The target is a BlaI/MecI/CopY family transcriptional regulator from Enterococcus sp. HY326. Its modelled binding site lay mainly on strands and neighbouring loops, and the binder was a 116-residue nanobody.

Target sequence: MDRLTKRERQILEVFWRTNQPLSIADVIEQDPDLNKNTVAAVVKKLFVNNLLEIGGIGYNKTALTRQYLPTISEEQFIAQEMSQDSLSKLVTNFIDTTKDMESLNELEKQILERKKLIKKDRN

Starting nanobody: EVQLQASGGGLVQAGGSLRLSCAASRSISSFLYMGWYRQAPGKQRELVASITSSGIIYYPDSVKGRFAISRDNAENTVYLQMNSLKPEDTAVYYCNTADRGYKQFWGQGTQVTVSS

Predicted complex (target, then binder):
Amino acid sequence: MDRLTKRERQILEVFWRTNQPLSIADVIEQDPDLNKNTVAAVVKKLFVNNLLEIGGIGYNKTALTRQYLPTISEEQFIAQEMSQDSLSKLVTNFIDTTKDMESLNELEKQILERKKLIKKDRN
Amino acid sequence: EVQLQASGGGLVQAGGSLRLSCAASRSISSFLYMGWYRQAPGKQRELVASITSSGIIYYPDSVKGRFAISRDNAENTVYLQMNSLKPEDTAVYYCNTADRGYKQFWGQGTQVTVSS
């Protein structure tokens, strides 16, 4: 699933910004311009393509209500569409322009921890 | 038929910790998700943690940072580590899953009581 339509991206963005398991009804509540049949079809497509997974079951009055979570973050989805060179340039630009020392310290910590894991896996 | 057994509940003082376990009668790698729910008297059952088949984890804001879900596929067990417990966490805790046919299975529940 390398290309999403505008409508498919719109629906996936609801999952990213809400940060909780959502049913189809929940998606419609968040974006009233969407109709139920469209949301149902798109959610099914996203689920089949592993961009959504089941993360809960609802107790609504009428029936079983599947609740979905995205499998990757918006940042991860965008990063997957970028070349490794472009991604490196984006990270370098952030490091070069940020004025937030706390962000830099946290990044350094994460980089060091990641390097430890990579060395361990090679053994 | 999948059987789930939840255990590890008990009485604990506020600020304390408990670890719940949910042992499954089948391989947990075949489930669509594993979840922990809780239900206090007179309230609806609410989701407090879930882990999807690929390992995506969710917590509601009420427990985020205090609860941690994990799984051990070799033991067919899902855990809920509960830290910094508050009296409002008092409830019966249930584990839950669904198979590929979307059939749900529920554990019996384990009582957690947090005193002030």
């Amino acid at each position: 699933m390398d290309r999403l339509t505008k409508r498919e991206r719109q629906i996936l963005e609801v999952f990213w910004r809400t940060n909780q398991p959502l049913s189809i009804a929940d998606v419609i509540e968040q974006d009233p311009d969407l109709n139920k049949n469209t949301v149902a079809a798109v959610v099914k497509k996203l689920f089949v393509n592993n961009l959504l997974e089941i993360g809960g079951i609802g107790y609504n009055k009428t029936a079983l209500t599947r609740q979905y979570l995205p499998t990757i973050s918006e940042e991860q989805f965008i990063a997957q569409e970028m070349s490794q060179d472009s991604l490196s340039k984006l990270v370098t630009n952030f490091i070069d322009t940020t004025k937030d020392m706390e962000s830099l310290n946290e990044l350094e910590k994460q980089i060091l921890e990641r390097k430890k894991l990579i060395k361990k896996d090679r053994n | 038929e999948v059987q789930l057994q939840a255990s590890g509940g008990g009485l604990v003082q506020a600020g304390g910790s408990l670890r719940l376990s949910c042992a499954a009668s089948r391989s947990i790698s075949s489930f669509l998700y594993m979840g922990w729910y809780r239900q206090a008297p007179g309230k609806q059952r609410e989701l407090v943690a879930s882990i999807t088949s690929s390992g995506i984890i969710y917590y509601p804001d009420s427990v985020k940072g205090r609860f941690a879900i994990s799984r051990d596929n070799a033991e067919n067990t899902v855990y809920l580590q509960m830290n910094s417990l508050k009296p409002e966490d008092t409830a019966v805790y249930y584990c839950n899953t669904a198979d590929r046919g979307y059939k749900q299975f529920w554990g019996q529940g384990t009582q957690v009581t947090v005193s002030s």

Numbering is sequential along each chain, with no antibody scheme. At the start, the target's strand from E53 to I57 met all three of the nanobody's binding loops (CDRs) and its framework residue Y37. CDR2 also reached target Q20, P21, L69 and T71, while CDR3 reached target R66.

All structures and mutation effects were computed, not measured. Each variant was made from the best design so far, called the parent, and compared with it.

## Variant 1: Q104->W

Q104, in the binder's CDR3, rested against target I57. The verdict on Q104->W was a predicted improvement in binding. Tryptophan kept that contact and added target I54, L64 and R66. Binder Y37 and W106 also settled against I57, and binder T52 against target L69. The broad indole ring probably buried nonpolar surface that glutamine had left exposed. This variant became the parent.

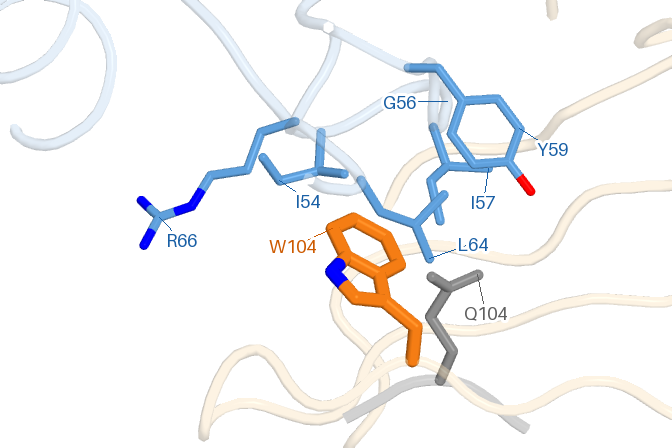
Q104->W is shown with the old side chain in gray, the new one in orange, and target residues including I54, I57, L64 and R66 in blue. Dashes in these pictures mark polar contacts in a single prediction; some don't hold up in repeat predictions, and the text doesn't count them.

## Variant 2: Y33->T

The binder's Y33, in CDR1, lay along target I54, G55 and G56. Judged against the parent, Y33->T weakened predicted binding. Threonine gained a hydrogen bond to the I54 backbone but no longer reached G56. Binder L32, L47 and T52 lost packing, while binder Q44 picked up target Y59 and K61. The new contacts apparently could not replace an aromatic ring lying over the glycines, and tyrosine stayed.

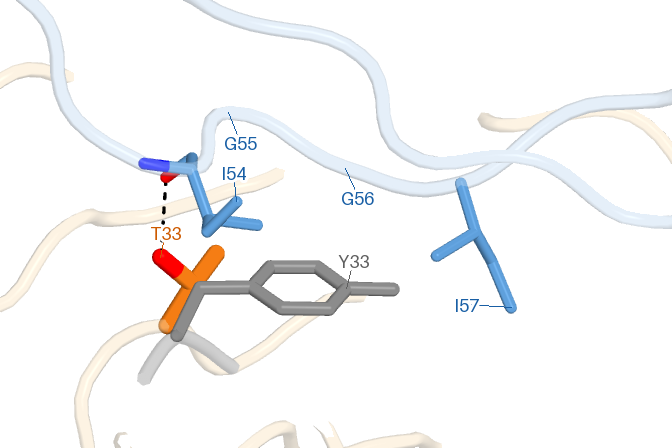
Y33->T is shown beside target I54, G55, G56 and I57.

## Variant 3: N96->I

N96, in the binder's CDR3, only grazed target I57. Predicted binding with N96->I worsened sharply. Isoleucine did pack against I57, and binder W104 reached target G56, but binder S50 lost its hydrogen bond to the target's G55 backbone. Packing against target P21 and L69 also diminished. The branched side chain may have shifted the strand away from its other partners. The mutation was dropped.

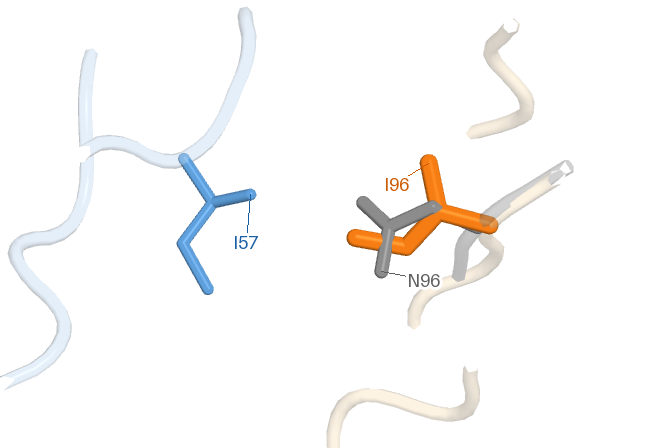
N96->I is shown next to target I57.

## Variant 4: Y102->F

In the parent, Y102 of CDR3 leaned on target R66. Under Y102->F, predicted affinity rose. Phenylalanine retained R66 and also packed against target F47 and I54. Removing the hydroxyl probably let the ring sit closer to these hydrophobic residues without burying a polar group. This variant became the parent, carrying Q104->W + Y102->F.

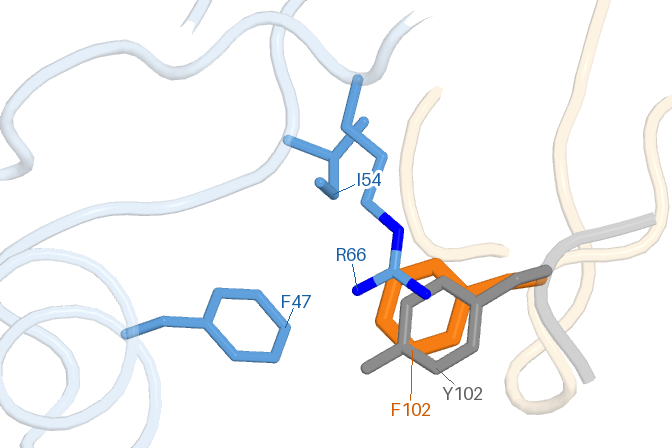
Y102->F is shown among target F47, I54 and R66.

## Variant 5: I56->K

The binder's I56, in CDR2, sat against target T71. In short, I56->K was predicted to bind less well. Lysine gave up T71 and only brushed target E53 and P70, while binder T52 lost target L69. A positive charge near the glutamate seemingly did not repay the lost packing, so isoleucine stayed.

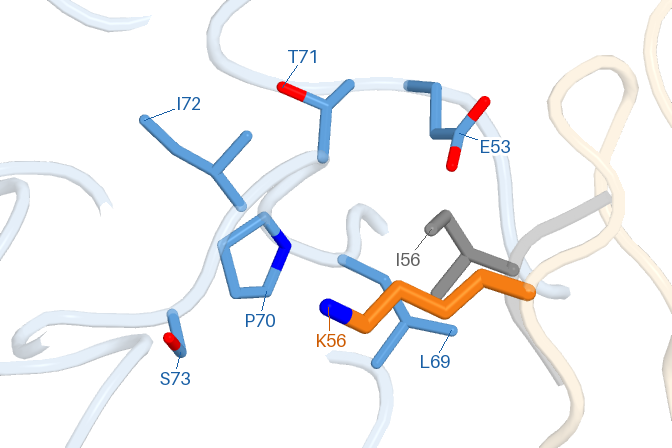
I56->K is shown with target residues including E53, L69, P70 and T71.

## Variant 6: T52->I

T52, in the binder's CDR2, hydrogen-bonded to target E53 and packed against both it and L69. The computed verdict on T52->I was a severely impaired binder. Isoleucine preserved the packing but could not form the hydrogen bond, and binder S53 now bonded to E53 through its backbone instead of its side chain. Covering a carboxylate while removing its hydroxyl partners was probably costly. The parent was retained.

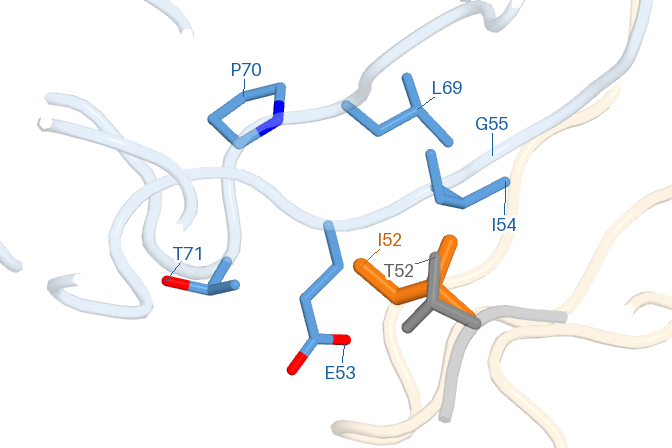
T52->I is shown with nearby target residues, including E53 and L69.

## Variant 7: I56->H

Histidine replaced binder I56, the CDR2 residue resting on target T71. Relative to the parent, I56->H reduced predicted binding. The ring made only glancing contact with target E53, L69 and P70. Flatter and more polar than isoleucine, it probably fitted less snugly beside T71, and it was not kept.

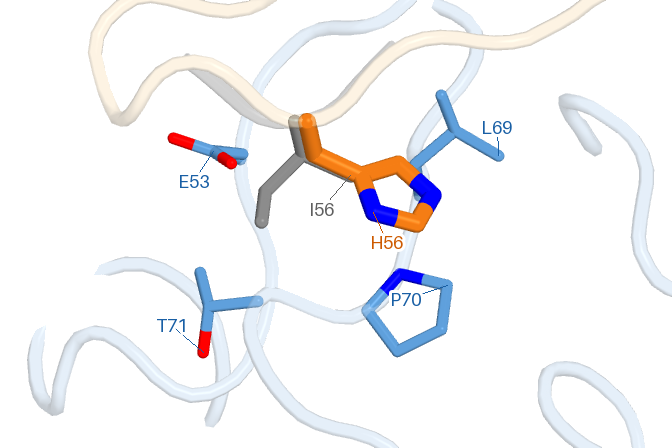
I56->H is shown near target E53, L69, P70 and T71.

## Variant 8: S54->Y

The binder's S54, in CDR2, hydrogen-bonded to target E53 through both backbone and side chain. Modelled binding with S54->Y became far worse. Tyrosine kept the backbone bond and lay against target N50, E53 and T71, but the side-chain bond disappeared, as did binder T52's contact with target L69. Its hydroxyl probably sat too far out to replace serine's. Serine stayed.

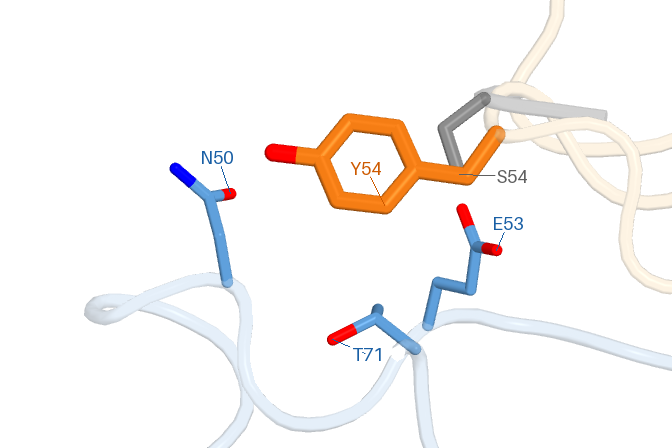
S54->Y is shown beside target N50, E53 and T71.

## Variant 9: I56->T

This mutation put a smaller, still branched side chain where binder I56 met target T71. Under I56->T, predicted affinity fell. Threonine only skimmed target E53, L69, P70 and T71, and binder S53 lost its hydrogen bond to E53. Branching alone seemed insufficient without isoleucine's nonpolar bulk, and the parent stood.

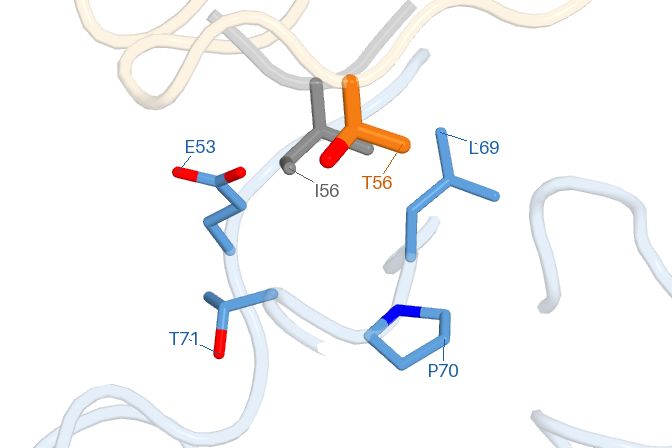
I56->T is shown with target E53, L69, P70 and T71.

## Variant 10: S54->D

Aspartate replaced binder S54, whose hydroxyl and backbone both bonded to target E53. The prediction for S54->D, in brief, was much worse binding. No reliable bound arrangement emerged, so new contacts could not be read. A plausible cause was repulsion, since a hydrogen-bond donor had become a negative charge beside a glutamate. The mutation was discarded.

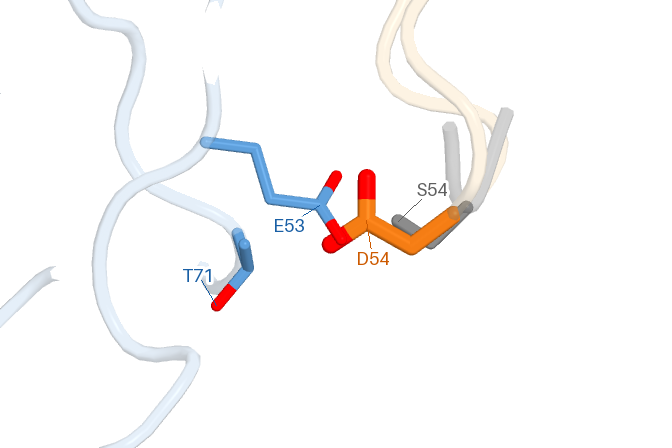
S54->D is laid onto the parent's pose beside target E53 and T71.

## Variant 11: Y58->N

Y58, in the binder's CDR2, spread across target N19, Q20, P21 and L69. For Y58->N, the verdict was greatly impaired predicted binding. The nanobody could not be placed on the target with confidence. Asparagine was probably too small and polar to replace a ring covering proline and leucine, so tyrosine remained.

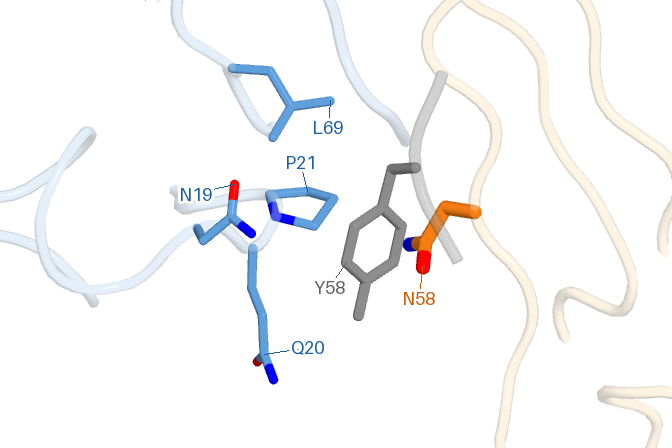
Y58->N is shown with target N19, Q20, P21 and L69.

## Variant 12: W104->N

In this parent, W104 of CDR3 contacted target I54, I57 and R66. Compared with it, W104->N diminished predicted binding. Asparagine touched target I57 and L64 but lost I54 and R66, while binder Y33 gained I57. Like the original glutamine, this amide probably covered too little nonpolar surface. Tryptophan was kept.

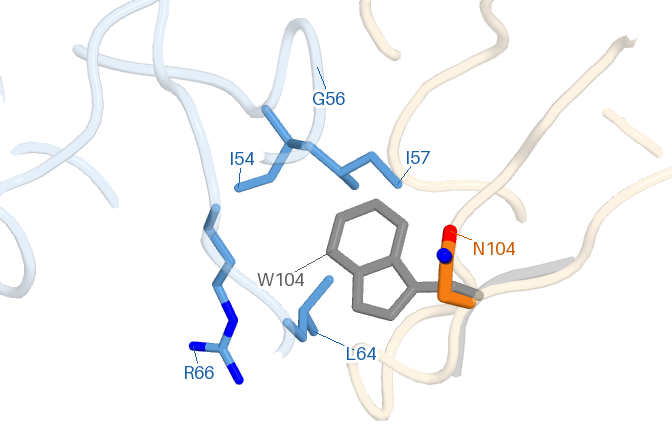
W104->N is shown among target I54, G56, I57, L64 and R66.

## Variant 13: S54->H

Histidine took the place of binder S54, a hydrogen-bond partner of target E53. Predicted binding with S54->H worsened. Histidine nevertheless bonded to E53 through both backbone and side chain and added packing against it, so the contacts did not explain the decline. Keeping those bonds may be why it fared less badly than tyrosine or aspartate. The parent was unchanged.

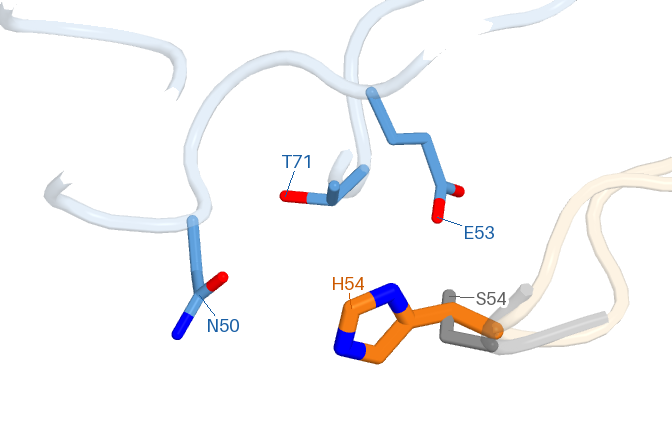
S54->H is shown near target N50, E53 and T71.

## Variant 14: S50->D

The binder's S50, in CDR2, hydrogen-bonded to the backbone of target G55. Under S50->D, computed affinity dropped steeply. The complex had no dependable predicted arrangement. Aspartate probably brought extra bulk and a poorly solvated charge into a tight spot against the strand. It was not carried forward.

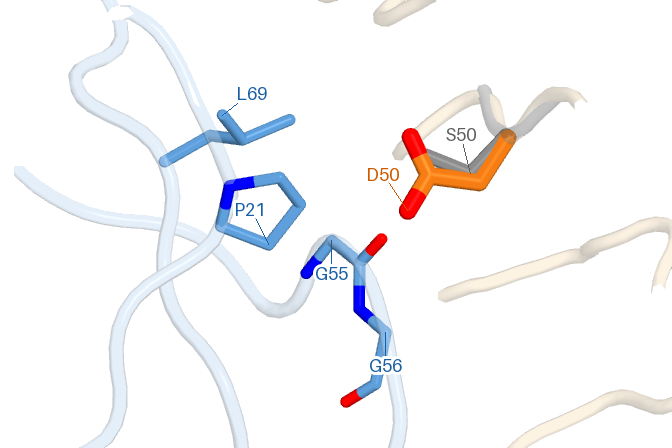
S50->D is laid onto the parent's pose with target P21, G55, G56 and L69.

## Variant 15: Y33->W

This mutation enlarged the ring of binder Y33, which covered target I54, G55 and G56. Put briefly, Y33->W was expected to bind far worse. Tryptophan kept those contacts and added target I57, so contacts alone gave no explanation. Together with the threonine result, this suggested a space suited to tyrosine's size and shape. Tyrosine stayed.

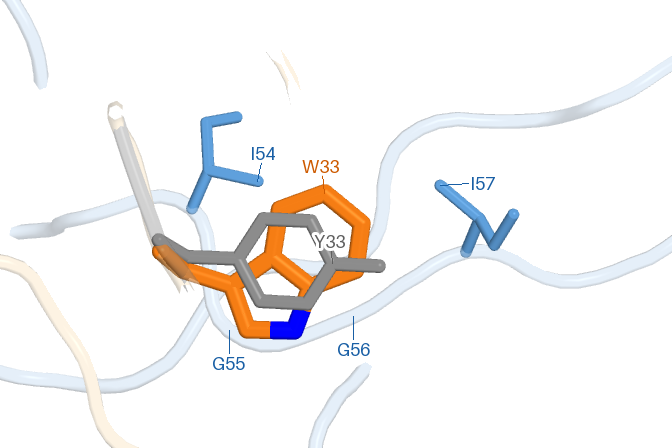
Y33->W is shown along target I54, G55, G56 and I57.

## Variant 16: T52->R

Arginine replaced binder T52, which bonded to target E53 and nestled against L69. The verdict on T52->R was a large loss of predicted binding. No trustworthy pose was found, despite the possibility of a salt bridge with E53. Given that isoleucine also fared poorly, the position probably required a side chain both compact and able to donate a hydrogen bond. Threonine remained.

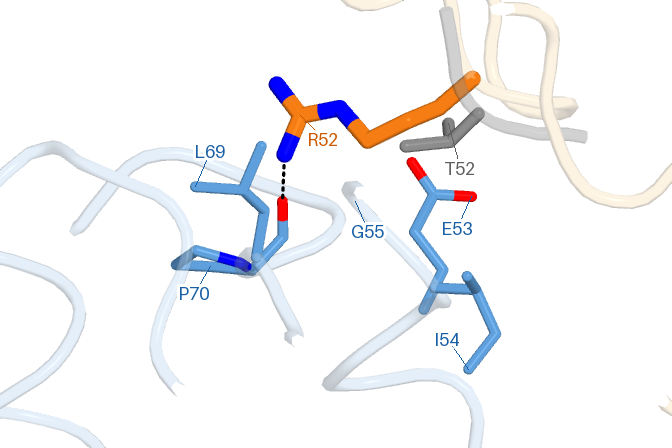
T52->R is shown with target E53, I54, G55, L69 and P70.

## Variant 17: L32->A

L32, in the binder's CDR1, touched target I54. Set against the parent, L32->A gave weaker modelled binding. Alanine still contacted I54, so no lost partner accounted for the result, although a methyl group presumably buried less surface than leucine. The mutation was dropped.

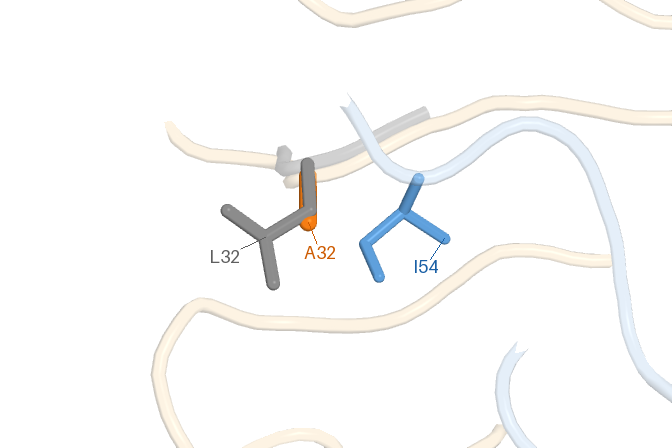
L32->A is shown next to target I54.

## Variant 18: I56->S

Serine replaced binder I56 at its contact with target T71. Predicted binding with I56->S declined. Serine scarcely reached target E53, P70 and T71, and binder S53 lost its hydrogen bond to E53, as it had with threonine. Isoleucine may therefore have supported the CDR2 loop as well as covering T71, and it was retained.

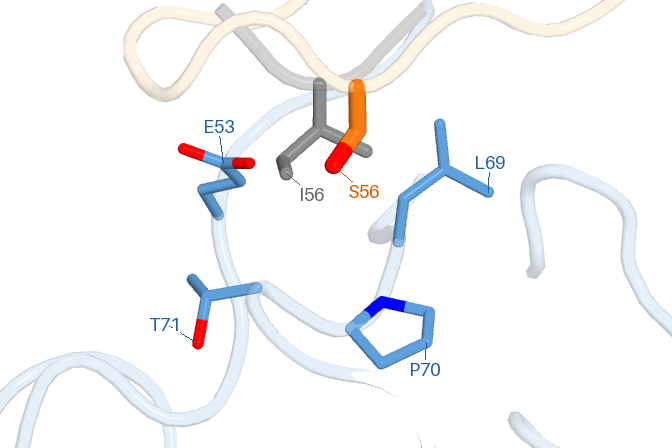
I56->S is shown beside target E53, L69, P70 and T71.

## The resulting design

The best design was variant 4, carrying Q104->W + Y102->F. It was predicted to bind far better than the starting nanobody, with moderate confidence in the modelled interface.

Final sequence: EVQLQASGGGLVQAGGSLRLSCAASRSISSFLYMGWYRQAPGKQRELVASITSSGIIYYPDSVKGRFAISRDNAENTVYLQMNSLKPEDTAVYYCNTADRGFKWFWGQGTQVTVSS

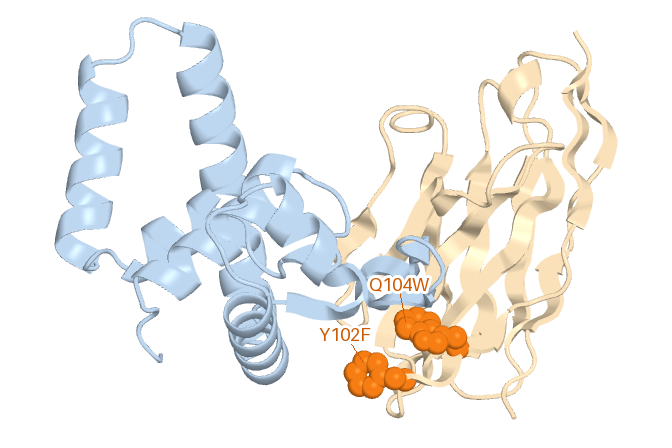
The whole final complex is shown with the target in pale blue, the binder in pale orange, and the side chains from Q104->W + Y102->F as orange spheres.

## What the target wanted from a binder

The predictions favored large, hydrophobic aromatic side chains in CDR3: phenylalanine at 102 against target F47, I54 and R66, and tryptophan at 104 across target I54, I57 and R66. The more polar alternatives tried there did worse.

In CDR2, they favored small hydroxyl-bearing residues. Binder T52, S53 and S54 surrounded target E53 with hydrogen bonds, while binder S50 held the target's G55 backbone. Alongside these, the binder did best with nonpolar I56 against target T71 and aromatic Y58 over target P21 and L69. In CDR1, leucine at 32 and tyrosine at 33 were preferred over the target's strand. Binder Y37, L47, S53 and W106 made contacts but were never varied, so their preferences remained unknown.

The predictions argued against acidic residues at binder positions 50 and 54, added bulk at 33, 52 and 54, smaller residues at 32, 33 and 58, polar or charged residues at 56, and isoleucine at 96. Extra contact alone was a poor guide: N96->I, S54->Y and Y33->W each added packing, yet each was predicted to bind far worse.